Engineer: The target is a bacterial Mut7-C RNAse domain-containing protein.

Target sequence: MNSKSEICFAAEPTLGKLAKWLRILGFDTSYDPVVSTKKNMDSGRKNRILLTRTERVRDGKLLQECIFITSNNPFEQLRQVIDTLGIIYTDTHPFSRCIRCNIRIQPVDKGSVRGSVPDFIWQTRDIFQICGRCRRIFWPGSHTQRSHDIIMRLFDRYDNR

Starting minibinder: LSKDMIELMKALIKEYISFYEKKGGITPDSFVKEAEDLFYEFVEQRAEYFPDDDFSVEEAKKAYFSLLRKDVKDYPELASFAESEAMKKALQ

In silico complex, binder last:
């Protein structure tokens, strides 16, 4: 029922920071600066909204699935995407996705990661997640509080809450 | 180094020192080694969650250990670690 949570993006090479921010918010965002825009759009066989800094003319398809990004500032770019699509905070899943691999991270047993994270972290955190591709270990972090504050400010500007 | 990075470092360092001040039983060598491991995990997570920040790892490490050495002096059980050989090596 929350269809906006399932929105997928493709970002052109000049929009790498925007792509990473969308991944931070939990959105599947295809980004590979060394492959063509078409291959990015087709990644994972998903319908993707193209994020582009170039106004594009297409054969009547995908034009409605393009967002022309106007700002050079990544936070303003992110705001433009959010506003254009009417995304609200409850549509997002912050910190649910490996920013590097663009896949969802999964719970991992605390016991199995002993010795793979600093002992202080292991002793003070109860919940751990892992990326199945790059094997990085994530924990819900007090160190992410600043990022969470930024995300909340992104959505506090909506007048229609 | 950005203000945001420095403030995150300070918060992490405070949590780290407070944990070992309460727990006790750690040597200067283990304290500094684990602090270094924690620093590299912080850098990795920062790059993951703040991809826009550009910074020198070398400068960040010096700032981190300078803050750690300064702050540990305020905790009597750990204050001697500030002058340990391990801390001096970490500051280079």
């Amino acid at each position: 029922m929350n269809s906006k949570s399932e929105i997928c993006f493709a970002a052109e090479p000049t929009l790498g920071k925007l792509a990473k921010w969308l991944r931070i918010l939990g959105f599947d965002t295809s980004y590979d600066p060394v492959v063509s825009t078409k291959k990015n759009m087709d990644s994972g066989r998903k319908n993707r909204i193209l994020l582009t800094r170039t106004e594009r003319v297409r054969d009547g398809k995908l034009l409605q699935e393009c967002i022309f990004i106007t700002s050079n500032n990544p936070f303003e770019q992110l705001r433009q995407v959010i506003d254009t699509l009417g995304i609200i905070y409850t549509d997002t899943h912050p910190f649910s996705r490996c920013i590097r691999c663009n896949i969802r991270i999964q719970p991992v047993d605390k016991g199995s990661v002993r010795g793979s994270v600093p002992d202080f972290i292991w002793q003070t955190r109860d919940i751990f997640q892992i990326c199945g591709r790059c094997r990085r270990i994530f924990w819900p972090g007090s160190h992410t509080q600043r990022s969470h504050d930024i995300i909340m400010r992104l959505f506090d500007r909506y007048d229609n809450r | 180094l950005s203000k945001d990075m420095i403030e995150l470092m300070k918060a992490l360092i405070k949590e780290y020192i407070s944990f070992y001040e309460k727990k006790g039983g750690i040597t200067p060598d283990s304290f500094v080694k684990e602090a270094e491991d924690l620093f590299y995990e912080f850098v990795e997570q920062r790059a993951e969650y703040f991809p826009d920040d550009d910074f020198s790892v070398e400068e960040a490490k010096k700032a981190y250990f300078s803050l750690l050495r300064k702050d540990v002096k305020d905790y009597p059980e750990l204050a001697s670690f500030a002058e340990s050989e391990a801390m001096k090596k970490a500051l280079q």

Analyst: All structures and binding effects here are computed, not measured.

Engineer: Is P51D good or bad for binding?

Analyst: Neither, by prediction, so the start remains the best design so far. In the binder's loop, Pro51 rests against the target's Lys20 and Ile24, whereas aspartate only grazes its Lys17 and Pro74. Binder Tyr49 picks up the contact with target Ile24, which may compensate.

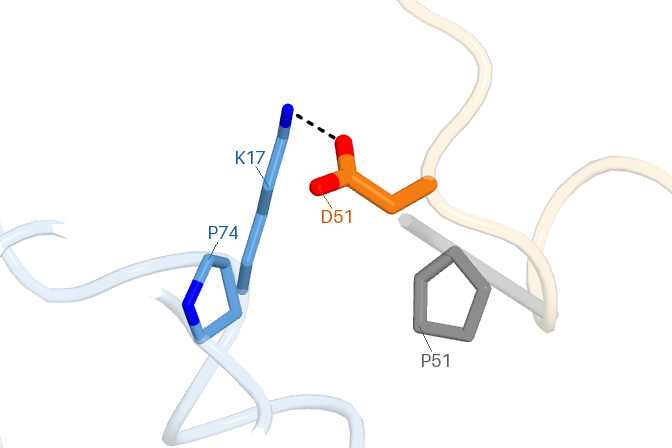
P51D is shown with the old side chain in gray, the new one in orange, and target Lys17 and Pro74 in blue. Here and below, any dashes link polar atoms that lie close in one sampled model; only those that persist from model to model count as bonds in the text.

Engineer: Does K23Y with P51S strengthen or weaken binding?

Analyst: It is predicted to weaken it. Tyrosine loses the hydrogen bond from Lys23, in the binder's first helix, to target Gln123. Serine gives up the proline's packing, and neighboring binder Phe50 loses target Arg146 and Ser147. Either edit could be responsible.

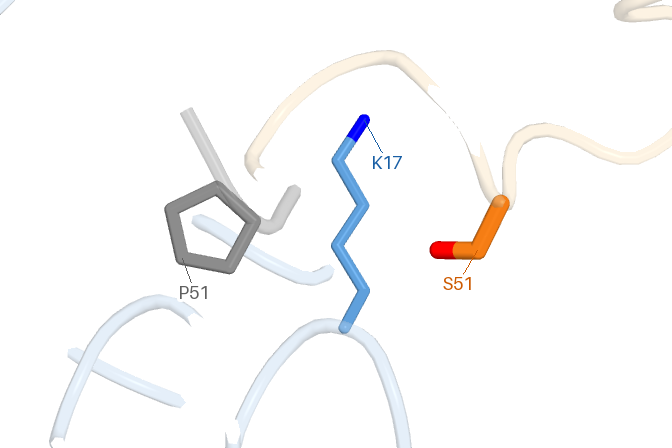
P51S is shown beside target Lys17.

Engineer: After E15W and E48L, does binding go down?

Analyst: Yes, predicted binding goes down. Binder Glu15 lies against target Phe120 and forms a salt bridge with Arg125, while Glu48, in the binder's second helix, pairs with target Arg100. Neither replacement can make a salt bridge, a plausible cause, but the mutant cannot be placed reliably on the target.

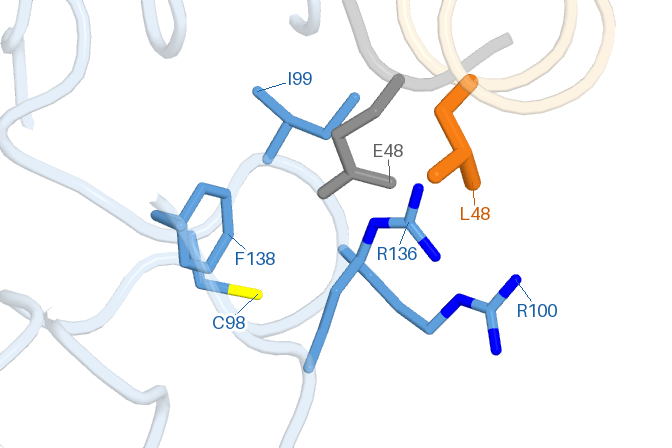
E48L is shown with target Ile99, Arg100, Arg136 and Phe138.

Engineer: Rank E15D plus P51D against the best design so far. Which binds more strongly?

Analyst: The best design so far is predicted to. Binder Asp51 gains a salt bridge to target Lys17, but the shorter acid at binder position 15 loses target Arg125 and hardly reaches Phe120. Since P51D alone is neutral, E15D is the likelier cause, suggesting that reach matters as well as charge.

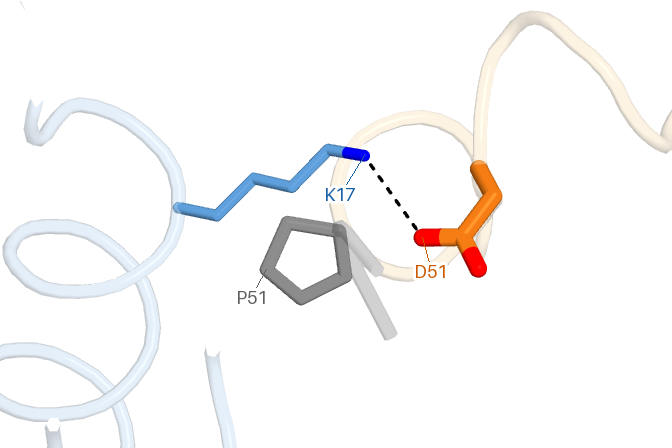
P51D is shown near target Lys17.

Engineer: Are F19Y and Q45I together good or bad for binding?

Analyst: Very bad, in the prediction. Binder Phe19 sits against target Phe120, Gln123 and Thr124, and binder Gln45 touches target Trp139 and hydrogen-bonds to His143. The edits add a hydroxyl to a packed ring and remove a hydrogen-bonding amide. With no dependable model of the complex, their effects cannot be separated.

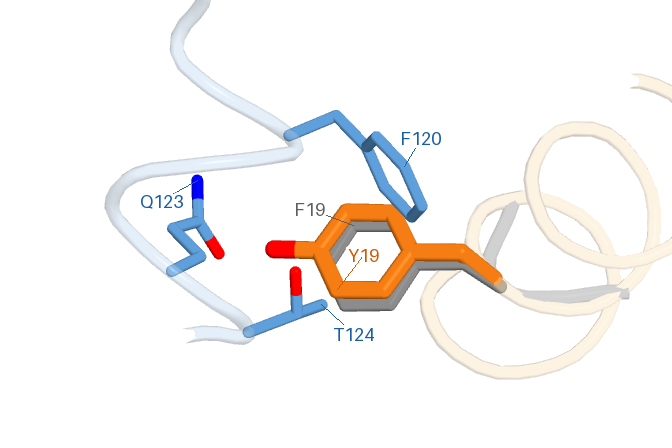
F19Y is overlaid on the earlier pose, with target Phe120, Gln123 and Thr124.

Engineer: Does the mutant with L12Y, L38F and Q45T strengthen or weaken binding?

Analyst: It is predicted to weaken it greatly. Binder Leu12 skims target Phe120, while binder Leu38 nestles against target Pro118, Phe120 and Ile121. Larger rings might crowd this patch, and threonine may be too short to reach target His143. The mutant's placement is uncertain, so both ideas are conjecture.

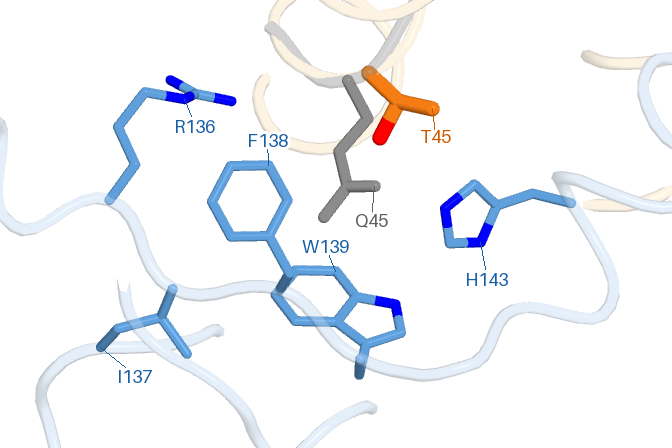
Q45T is overlaid on the earlier pose, with target Arg136, Trp139 and His143.

Engineer: Does binding drop after Y20E?

Analyst: Yes, predicted binding drops sharply. Tyr20, in the binder's first helix, only brushes target Asp119, and the mutant has no reliable placement, so contacts explain little. Glutamate might repel that aspartate, or the ring might be needed to support the binder's own fold.

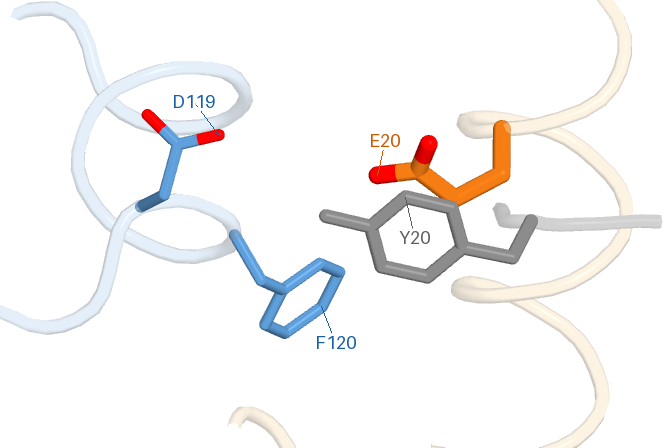
Y20E is overlaid on the earlier pose, near target Asp119 and Phe120.

Engineer: Which binds more strongly, D37L or the best design so far?

Analyst: The mutant is predicted to be far stronger, and D37L is carried forward. Asp37, in the binder's second helix, leans on target Pro118, yet leucine scarcely touches it, so direct packing doesn't explain the gain. Binder Leu8 and Phe42 do gain contact with target His143. Removing a negative charge near the target's nonpolar Pro118 and acidic Asp119 may be what helps.

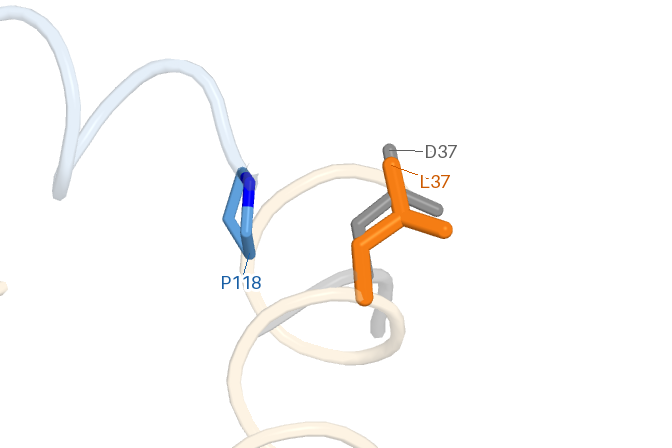
D37L is shown beside target Pro118.

Engineer: Good or bad for binding: L38Y?

Analyst: Very bad, according to the prediction. Like the leucine it replaces in the second helix, tyrosine contacts target Phe120 and Ile121. Elsewhere, binder Glu41 loses a salt bridge to target Arg136, and binder Phe42 leaves target His143. The bulkier ring may alter how the helix sits.

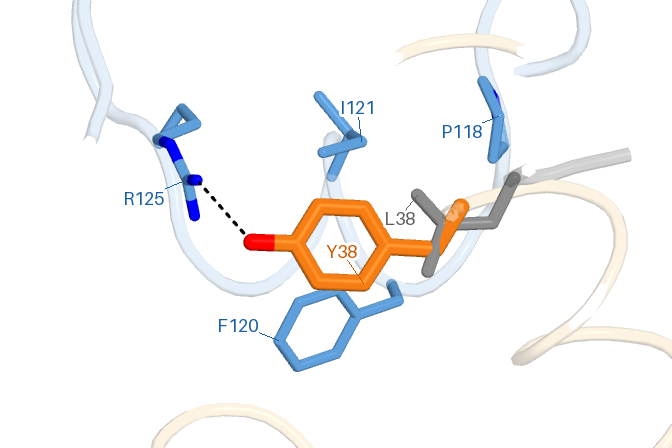
L38Y is shown among target Pro118, Phe120, Ile121 and Arg125.

Engineer: Do E34N, E41A and E48D together strengthen or weaken binding?

Analyst: They are predicted to strengthen it, and all three second-helix edits are kept. E34N removes a negative charge close to target Asp119. Binder Ala41 still touches target Pro118 and Trp139, though its salt bridge to Arg136 is gone. Binder Asp48 keeps its own bridge to target Arg136, adds one to Arg100 and contacts Ile99. Better charge matching is plausible, but no single edit can be credited.

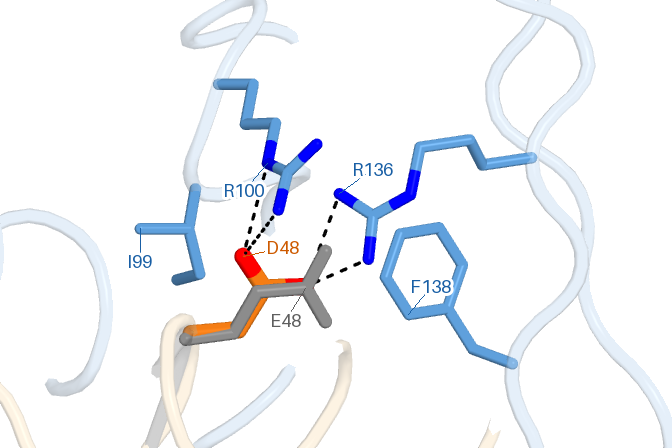
E48D is shown with target Ile99, Arg100, Arg136 and Phe138.

Engineer: With L38V, Y49W and D52A, does binding go down?

Analyst: Yes, modelled binding falls a long way. The smaller valine trades target Ile121 for Pro118. Tryptophan keeps target Phe95 and Ile99 but loses Phe138, His143 and a backbone hydrogen bond to Ser147. In the loop, alanine gives up the aspartate's hydrogen bond to target Trp21 and its contact with Pro74. Any of these could contribute.

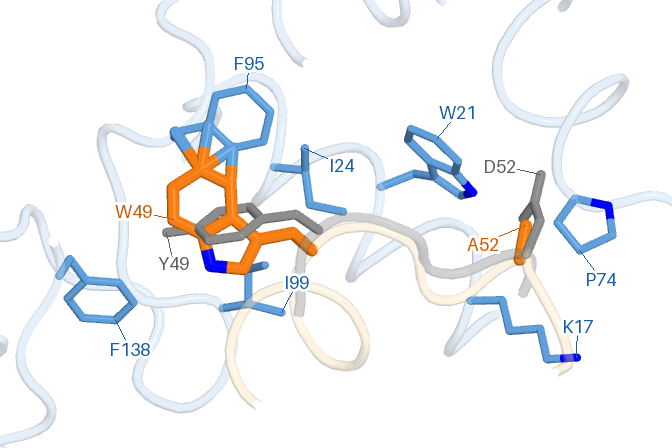
Y49W and D52A are shown with target Trp21, Pro74, Phe95, Ile99 and Phe138.

Engineer: How does S30K rank against the best design so far?

Analyst: The best design so far is predicted to bind much more strongly. Neither serine nor lysine has a lasting target contact at this second-helix position. Binder Asp48 loses target Ile99 and binder Pro51 loses target Lys17, but these distant changes don't explain so large a drop. Serine may help hold the binder's shape.

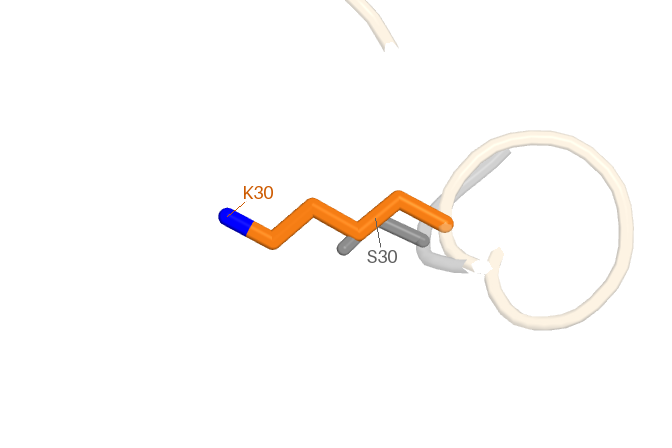
S30K is shown with no target residue close enough to draw.

Engineer: Is the combination of Y20V, K23N and E44Y good or bad?

Analyst: Very bad for predicted binding. The shorter side chains at binder positions 20 and 23 lose hydrogen bonds to target Asp119 and Gln123, respectively. Binder Glu44 forms salt bridges with target Arg100 and Arg136, whereas uncharged tyrosine merely grazes the latter. Losing polar contacts on both helices probably adds up.

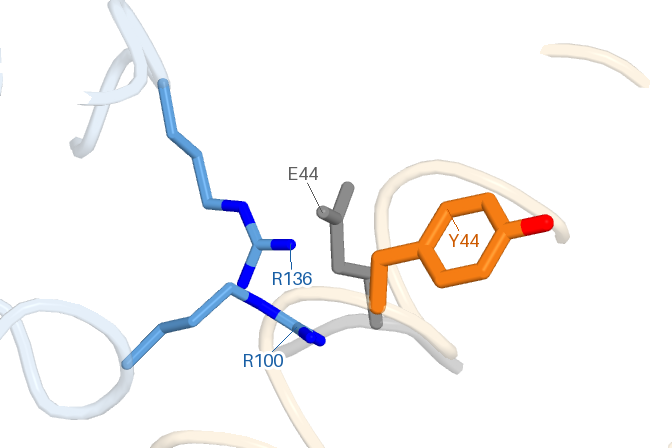
E44Y is shown with target Arg100 and Arg136.

Engineer: Does L8E with A47Q strengthen or weaken binding?

Analyst: It is predicted to strengthen it, and both edits are carried forward. In the binder's first helix, Glu8 retains leucine's packing against target Ser142 and Arg146, and adds hydrogen bonds to Ser142 and the backbone of target His143. Binder position 47 goes from brushing target Lys20 to a backbone hydrogen bond with it. Adding polar bonds while keeping that packing may explain the gain, though neither edit is tested alone.

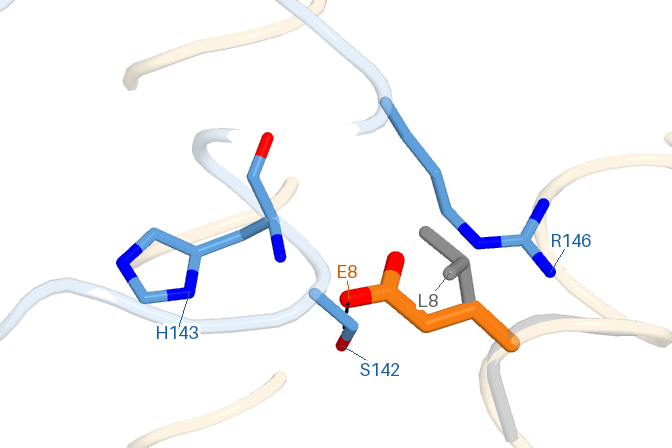
L8E is shown with target Ser142, His143 and Arg146.

Engineer: Does binding fall after L37V?

Analyst: No, predicted binding stays level, and leucine is retained. Both side chains rest on target Pro118, which binder Leu38 also touches in the mutant. This fits the idea that shedding the original acid matters more here than the exact nonpolar shape.

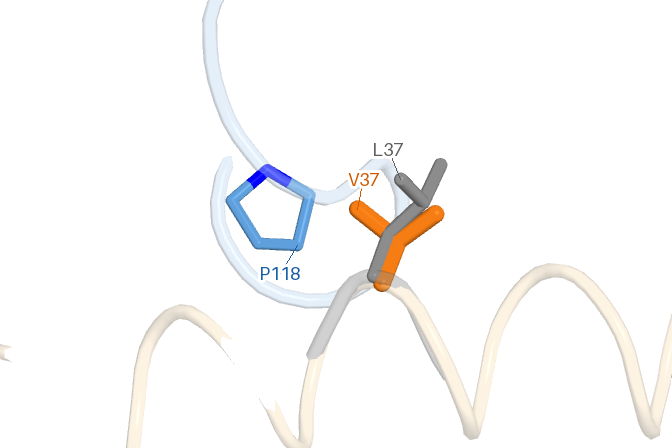
L37V is shown beside target Pro118.

Engineer: Which is stronger, E8Y with Y49W or the best design so far?

Analyst: The best design so far, by a wide predicted margin. Binder Tyr8 touches target Ser142 and Gln145 but lacks the glutamate's hydrogen bonds and its contact with Arg146. Binder Trp49 keeps the tyrosine's contacts and adds target Phe138. That points toward E8Y, but both mutants containing Y49W fare badly, so tryptophan isn't cleared.

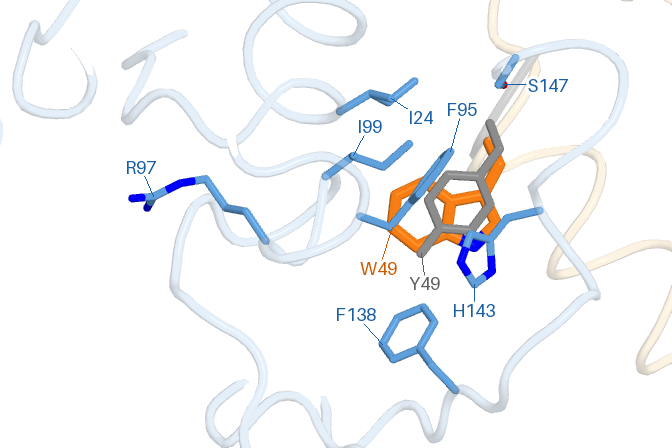
Y49W is shown with target Ile24, Phe95, Ile99, Phe138, His143 and Ser147.

Engineer: Good or bad for binding: E15D, Q45I and D54L?

Analyst: Very bad, as computed. Binder Asp15 again fails to reach target Arg125. Binder Ile45 contacts target Trp139 and Ser142 but loses the hydrogen bond to His143, and leucine removes the salt bridge from binder loop residue Asp54 to target Lys17. Binder Glu8 also loses its hydrogen bonds, so the cost may be spread across the interface.

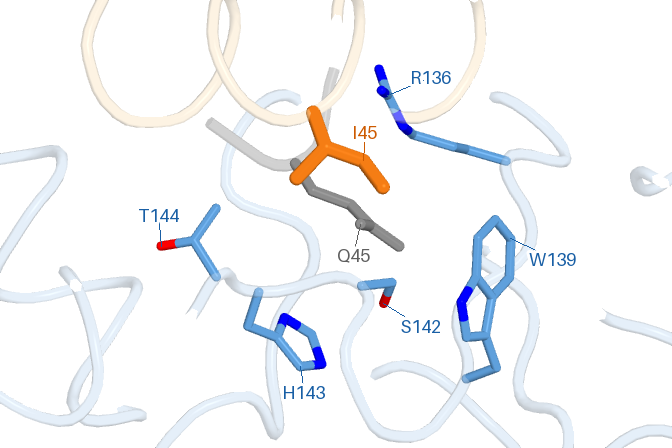
Q45I is shown with target Trp139, Ser142 and His143.

Engineer: Which design is best overall?

Analyst: The one carrying L8E, E34N, D37L, E41A, A47Q and E48D. It is predicted to bind far better than the start, with a confidently modelled interface.

Its sequence: LSKDMIEEMKALIKEYISFYEKKGGITPDSFVKNAELLFYAFVEQRQDYFPDDDFSVEEAKKAYFSLLRKDVKDYPELASFAESEAMKKALQ

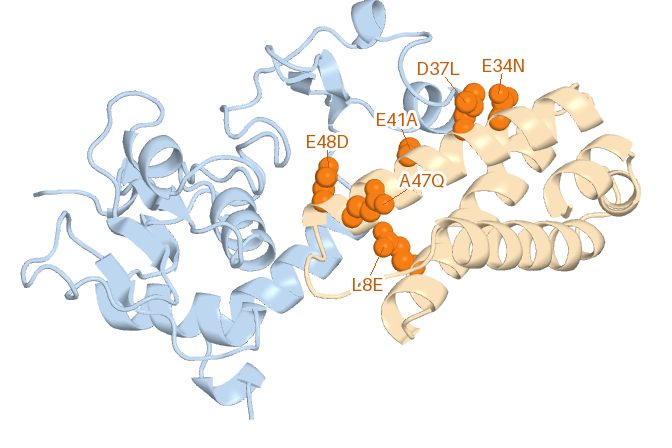
The final complex has the target in pale blue and the binder in pale orange, with side chains changed from the start as orange spheres.

Engineer: What does this target want from a binder?

Analyst: The predictions favor nonpolar coverage of the target's Pro118, Phe120 and Ile121. The binder supplies it with Tyr16, Phe19, leucine or valine at 37, Leu38 and Ala41. Near target Asp119, they favor uncharged residues at binder positions 34 and 37, and tyrosine at 20.

Acids appear to belong opposite the target's basic residues: binder Asp4 with Arg146, the long Glu15 with Arg125, Asp48 with Arg136, and Asp54 with Lys17. The favored design also keeps hydrogen-bonding side chains at binder Glu8, Lys23, Gln45 and Asp52. Its Tyr49 ring covers target Ile24, Phe95 and Ile99, and its Phe50 lies along the target helix bearing His143 and Ile150. Many of these preferences rest on combined edits or modelled contacts alone.

The clearest things to avoid, each predicted to be very costly by itself, are glutamate at binder position 20, tyrosine at 38 and lysine at 30, even though that last position makes no lasting contact with the target.